# Swapping side chains on a minibinder against NrdI

NrdI is a small flavoprotein associated with bacterial class Ib ribonucleotide reductase. The site considered here spanned its C-terminal helix, a neighbouring strand, and a set of adjoining loops and helix ends.

Target sequence: MSQLVYFSSSSENTQRFIERLGLPAVRIPLNERERIQVDEPYILIVPSYGGGGTAGAVPRQVIRFLNDEHNRALLRGVIASGNRNFGEAYGRAGDVIARKCGVPWLYRFELMGTQSDIENVRKGVTEFWQRQPQNA

The starting binder, 64 residues with two helices: DDDEFPLTAAELARRIRLAARFFLFFFFMFRLQNGGSEEADEEFLRQFFAMFRRLVREYRRRRR

Backbone model:
Amino acid sequence: MSQLVYFSSSSENTQRFIERLGLPAVRIPLNERERIQVDEPYILIVPSYGGGGTAGAVPRQVIRFLNDEHNRALLRGVIASGNRNFGEAYGRAGDVIARKCGVPWLYRFELMGTQSDIENVRKGVTEFWQRQPQNA
Amino acid sequence: DDDEFPLTAAELARRIRLAARFFLFFFFMFRLQNGGSEEADEEFLRQFFAMFRRLVREYRRRRR
């Protein structure tokens, strides 16, 4: 079965998005000393950090998670949130991850996402799971 | 440059194969967010093949 992996800062905007989504998901811990590994192909959902540059756009916890070759090998796409009020590129973490990991930036949304974002992402993740050959 | 998350030649080859295998899924996701207009479809193709060309270029570089 394919899964969602996500990171949510202390603001919990992404956590609320995941809760509204209503799909199984694995959280990358806030505590930087904690490590997790995933065993199935996944789509990554992350917030963007920083004020407009590429430096610091990707949360450190996400960087560490993806530096593990095992986790990186299972990544299939990225969904990123942004906040245009801070002048950041709309979901800049998604662009950085897509370029560095060689996966598509599948979807982008503001903050906690709209209901339309929830419906679209749910539909897309469900389609993703149907295409994975190792669900048997 | 691109020092974070350096991909090996083997990883890049796998990414190229995955991009080809999941083309229609990536298109489906793009249309969900951007609509199904001719302009959106052309933008998807531009972005997808820019990614694809970049992966191939990186693969060739890592194999040197």

All structures and binding effects here were computed, so they are plausible estimates rather than measurements. Each mutant was compared with the working design, the best one so far, and replaced it only if predicted to be better.

## Mutant 1: F26R and R54D

Binder F26, in the first helix, lay against target P104 and L106, while R54, in the second, hydrogen-bonded to the backbone of target R99. With both swaps, predicted engagement was impaired. No reliable pose emerged, perhaps because arginine put a charge on a nonpolar patch.

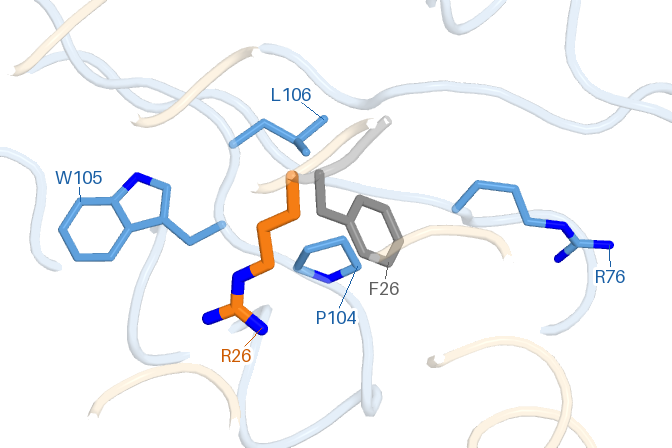
F26R near target R76, P104, W105 and L106, with the old side chain gray, the new one orange and target residues blue. The close-ups each come from a single predicted structure, whose polar contacts are dashed; some don't hold up in repeat predictions, and the text doesn't count them.

## Mutant 2: L7Q and F26N

Binder L7, in the N-terminal loop, touched target C101, and F26 covered target P104 and L106. The change badly hurt predicted binding. The binder could not be placed with confidence, and two polar amides were probably poor substitutes for hydrophobic contacts.

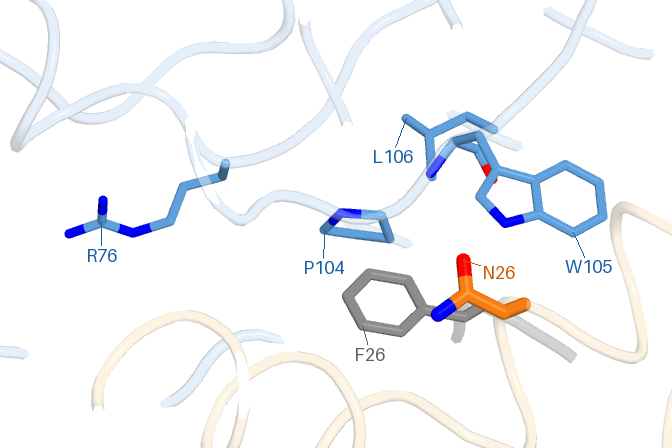
F26N beside target R76, P104, W105 and L106.

## Mutant 3: L18I and L32K

Along the first helix, L18 leaned on target R76, while L32 met target N120 through packing and a hydrogen bond from its own backbone. Computed affinity turned out far lower. The pose was uncertain; β-branching at 18 may have strained the helix, or lysine may have been repelled by target K123.

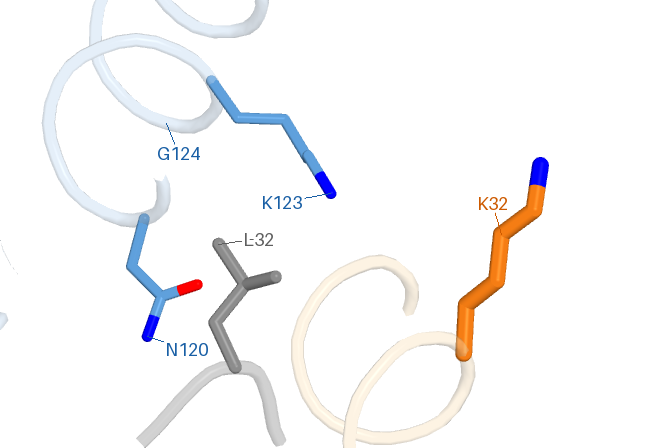
L32K laid onto the earlier pose, with target N120, K123 and G124.

## Mutant 4: T8I and M29H

Binder T8, in the loop, had no lasting contact, whereas M29 nestled among target L106, Y107 and G124. Together, the swaps severely impaired modelled binding. No convincing complex formed. Histidine was the likelier cause, being a rigid, polar replacement for a flexible, greasy side chain.

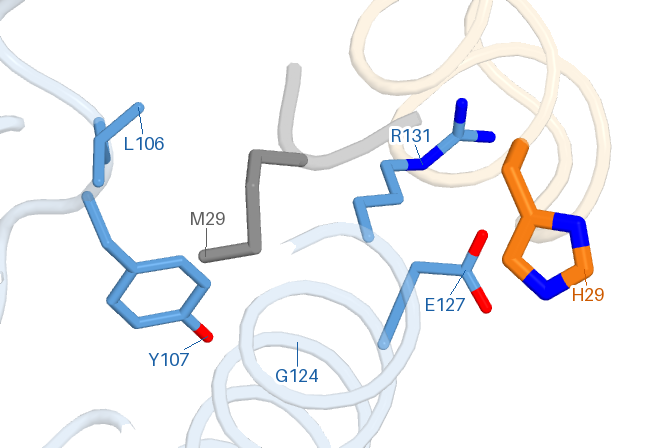
M29H laid onto the earlier pose, with target L106, Y107, G124, E127 and R131.

## Mutant 5: F25I and L32W

Binder F25 sat against target L106, G124, F128 and R131, and L32 against target N120. Predicted affinity was far below that of the working design. The binder found no dependable position. Isoleucine may have lacked the ring's reach, or tryptophan may have been too bulky.

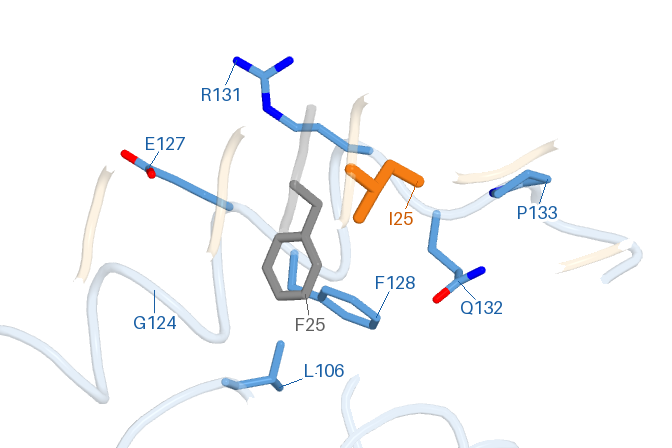
F25I with nearby target residues, including L106, G124, F128 and R131.

## Mutant 6: F26V and Q33L

Binder F26 rested on target P104 and L106; Q33 touched target Y107 and R108, hydrogen-bonding to the latter's backbone. This mutant was a weaker predicted binder. Its placement was unresolved, but valine presumably covered less surface, and a leucine side chain could not supply that hydrogen bond.

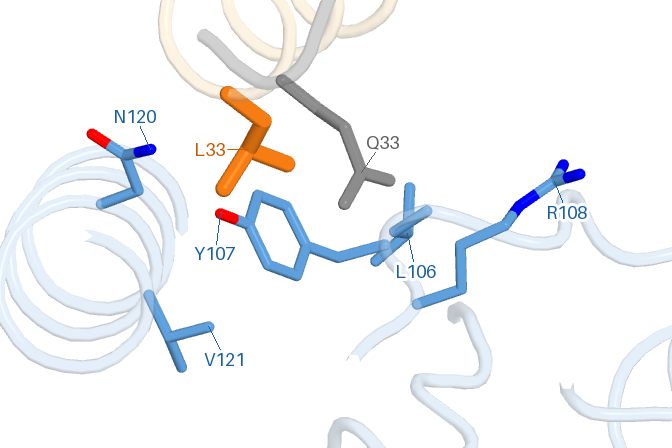
Q33L laid onto the earlier pose, with target L106, Y107, R108, N120 and V121.

## Mutant 7: E11A and M51R

Binder E11 formed a salt bridge with target R72, close to the like-charged E69. M51, in the second helix, touched target P104. With these swaps, engagement was expected to suffer. No trustworthy pose resulted; either losing the bridge or adding charge beside the proline could have been responsible.

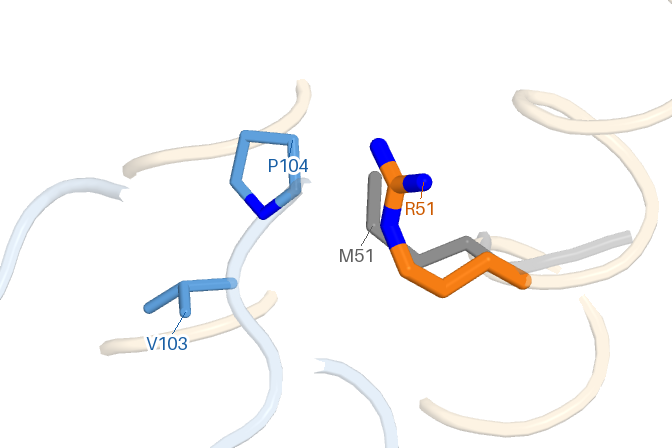
M51R laid onto the earlier pose, with target V103 and P104.

## Mutant 8: F22Y and E58R

In the still unchanged starting design, F22 grazed target Q132, and E58, in the second helix, had no stable partner. The change helped predicted binding, and both swaps entered the working design. Y22 now lay against target R76, and R58 hydrogen-bonded to the backbone of target R99 and K100. Arginine plausibly suited the exposed carbonyls at that helix end, although the two contributions were not separated.

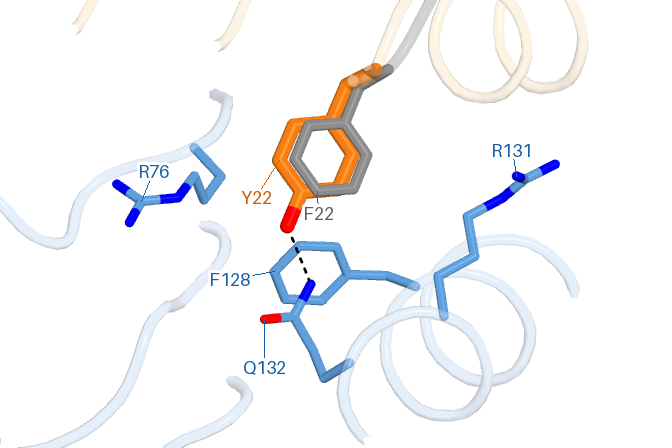
F22Y among target R76, F128, R131 and Q132.

## Mutant 9: P6A and L55A

The backbone of binder P6 hydrogen-bonded to target R72, and L55, in the second helix, covered target G102. Computed affinity came out much lower, with no well-defined pose. Alanine may have left a gap over the glycine, or losing proline may have loosened the binder's loop.

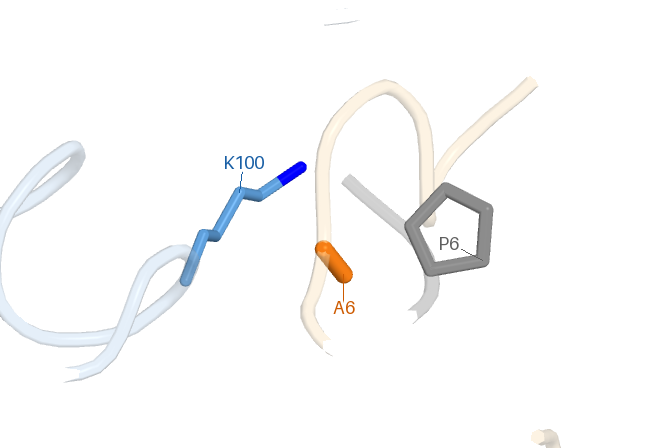
P6A near target K100.

## Mutant 10: E11A and R21Y

Binder E11 paired with target R72, while R21, further along the first helix, had no persistent contact. These swaps impaired modelled binding. Y21 reached target Q132 and P133, hydrogen-bonding to the latter's backbone, but the salt bridge disappeared and binder L7 left target R72 and C101. Those losses apparently outweighed the gains.

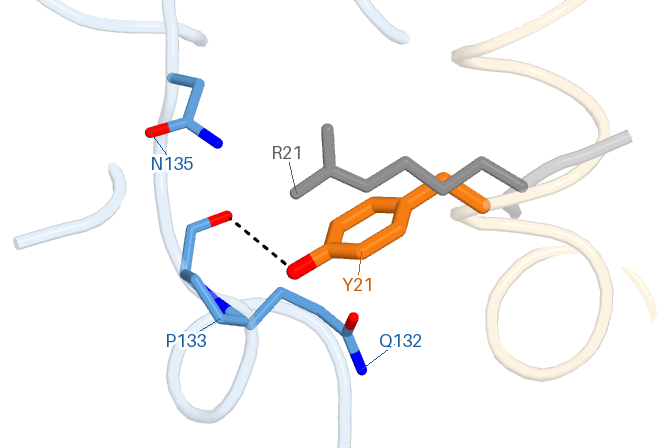
R21Y beside target Q132, P133 and N135.

## Mutant 11: L32Q and Q33V

Binder L32 held target N120, and Q33 engaged target Y107 and the R108 backbone. Predicted affinity fell far below the working design's. Q32 moved to target K123, while V33 touched target Y107 and took over the N120 contacts. The R108 hydrogen bond vanished and binder F25 left target L106, suggesting a less well-seated helix.

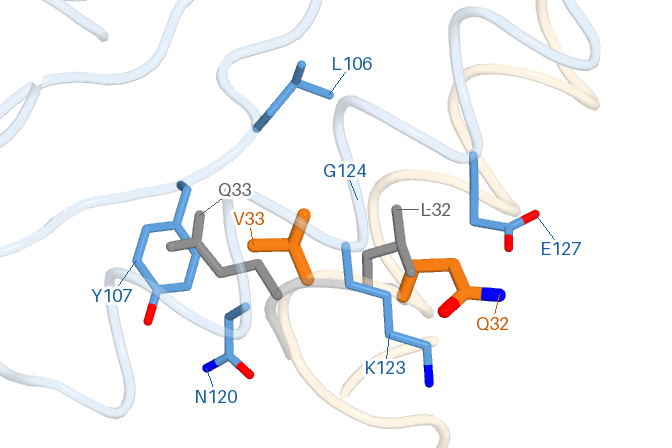
Q33V and L32Q near target Y107, N120 and K123, with the old binder laid onto the new pose.

## Mutant 12: F5G and Y22D

In the binder's loop, F5 tucked against target I63, L66, K100 and C101; Y22 lay along target R76. This was a much weaker predicted binder, with no credible pose. Removing both rings probably cost more packing than any attraction between aspartate and target R76 could repay.

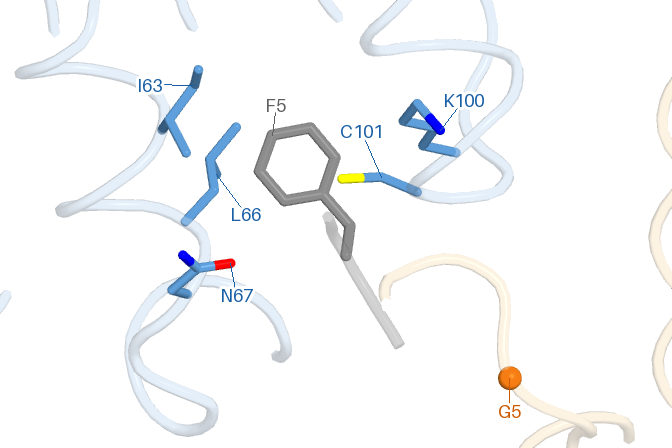
F5G laid onto the earlier pose, with target I63, L66, N67, K100 and C101.

## Mutant 13: F26Y and Q33N

Binder F26 contacted target P104 and L106, and Q33 contacted target Y107 and R108. With both swaps, predicted engagement was roughly preserved, and the working design stayed. Y26 kept the packing and added a hydrogen bond to the target R76 backbone, while N33 retained the one to target R108. A ring and an amide seemed sufficient here.

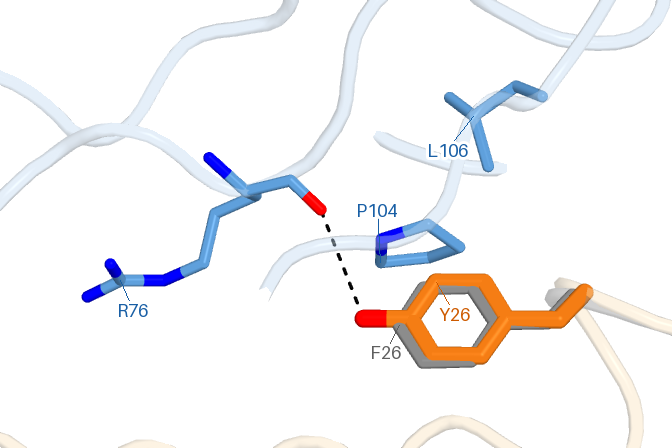
F26Y with target R76, P104 and L106.

## Mutant 14: D2E and R54Q

Binder D2, near the N-terminus, only brushed target K100, and R54 sat near the like-charged target R99. The change was about neutral for computed binding and was not kept. Neither new residue made a lasting contact, suggesting that these positions contributed little.

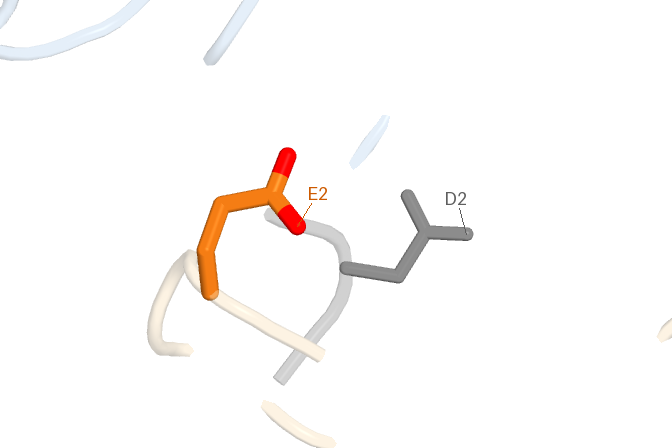
D2E with the old binder laid onto the new pose and no target residue close enough to draw.

## Mutant 15: F5G and R15K

Binder F5 occupied the patch around target L66 and C101. R15 hydrogen-bonded to the backbone of target R72, L75 and C101 and touched G102 and V103. Modelled affinity turned out lower. The pose shifted: G5 made no stable contact and K15 merely skimmed target C101, although binder E4 gained a salt bridge to target R72. Lysine probably could not reproduce arginine's spread of hydrogen bonds.

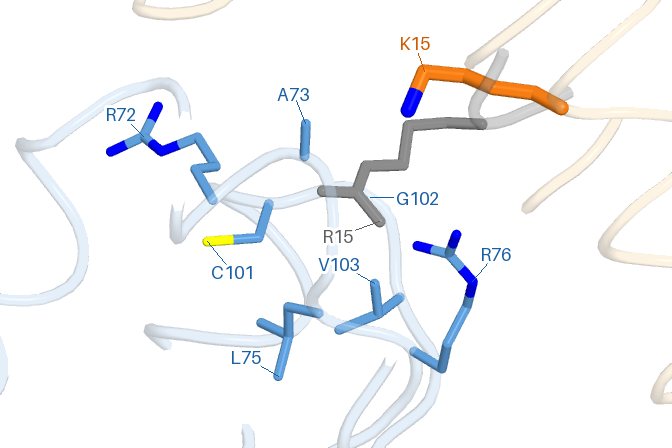
R15K amid target residues including R72, L75, C101 and G102.

## Mutant 16: F25I and L55D

Binder F25 was surrounded by target I43, L106, G124, E127, F128 and R131, and L55 rested on target G102. The swaps greatly impaired predicted binding. No clear pose survived. Isoleucine may have underfilled the pocket, and burying aspartate against the glycine would likely have been costly.

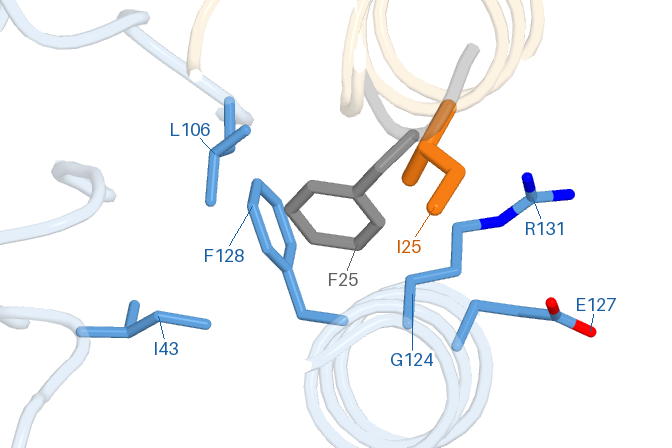
F25I among target I43, L106, G124, E127, F128 and R131.

## Mutant 17: F26W and M51F

Binder F26 touched target P104 and L106, while M51 approached target V103 and P104 from the other helix. Predicted affinity was higher than the working design's, so both swaps were kept. W26 held the same partners, F51 extended to target G102, and binder Y22 gained target P104. Larger aromatic faces probably enclosed this loop more snugly, though neither swap was tested alone.

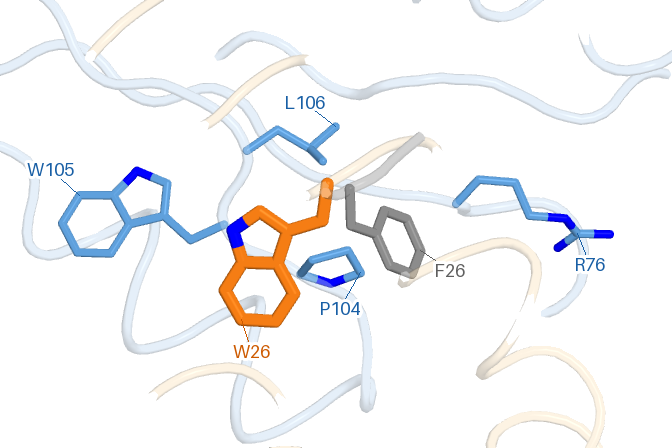
F26W beside target R76, P104, W105 and L106.

## Mutant 18: F5G and P6F

Binder F5 now touched target L66, N67, R72, K100 and C101, while P6 had no consistent partner. This mutant was a stronger predicted binder and became the working design. G5 gave up those contacts, but F6 settled against target R72 and K100. The neighbouring ring, absent from the earlier F5G mutants, may have compensated by lying along those long side chains.

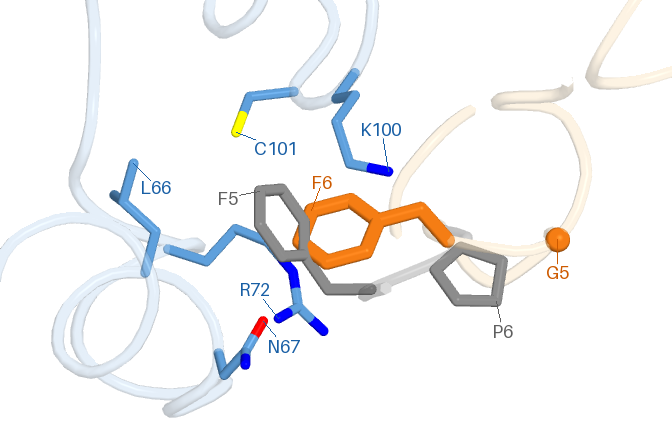
F5G and P6F near target L66, N67, R72, K100 and C101, with the old binder laid onto the new pose.

## Mutant 19: W26F and L55N

Binder W26 covered target P104 and L106, and L55 covered target G102. With these swaps, engagement was expected to be severely impaired, and neither was kept. The binder had no reliable placement. Since phenylalanine had served at 26 before, suspicion fell mainly on the polar asparagine at 55.

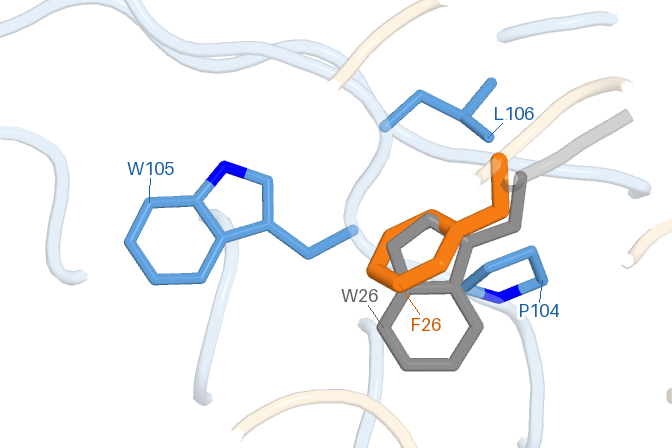
W26F with target P104, W105 and L106.

## The final design

The best design was mutant 18, carrying F5G, P6F, F22Y, F26W, M51F and E58R. It was predicted to bind far better than the start, with a confidently modelled interface.

Final sequence: DDDEGFLTAAELARRIRLAARYFLFWFFMFRLQNGGSEEADEEFLRQFFAFFRRLVRRYRRRRR

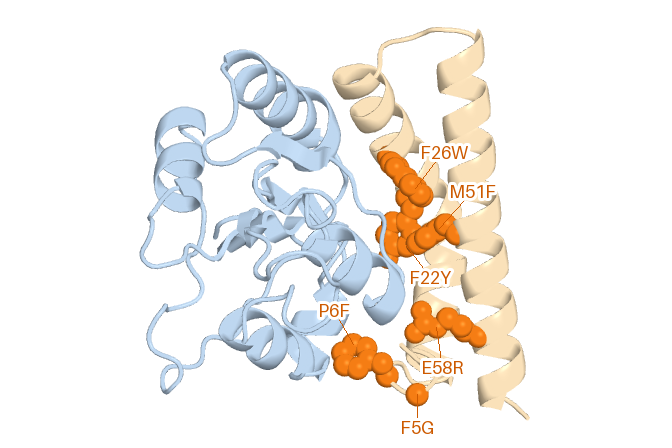
The final complex, with the target pale blue, the binder pale orange and side chains that differ from the start as orange spheres.

## What NrdI wants from a binder

The predictions favored a hydrophobic core drawn from both binder helices. F25 and M29 sat between target L106 and the C-terminal helix, with L32 against target N120. Aromatics at binder 22, 26 and 51 surrounded target P104, and L55 covered target G102. In the binder's loop, a ring at 5 or 6 appeared useful, with glycine followed by phenylalanine preferred.

Around that core, they favored hydrogen-bond donors facing the target's backbone: arginine at binder 15 for target R72 and C101, arginine at 58 for target R99 and K100, and an amide at 33 for target R108. Binder E11 added a salt bridge to target R72.

Because swaps came in pairs, these individual preferences remain inferences. Still, the predictions argued against non-aromatic residues at binder 25 or 26, aliphatic ones at 33, new charges or small polar groups in the core, and replacing leucine at 32 or 55.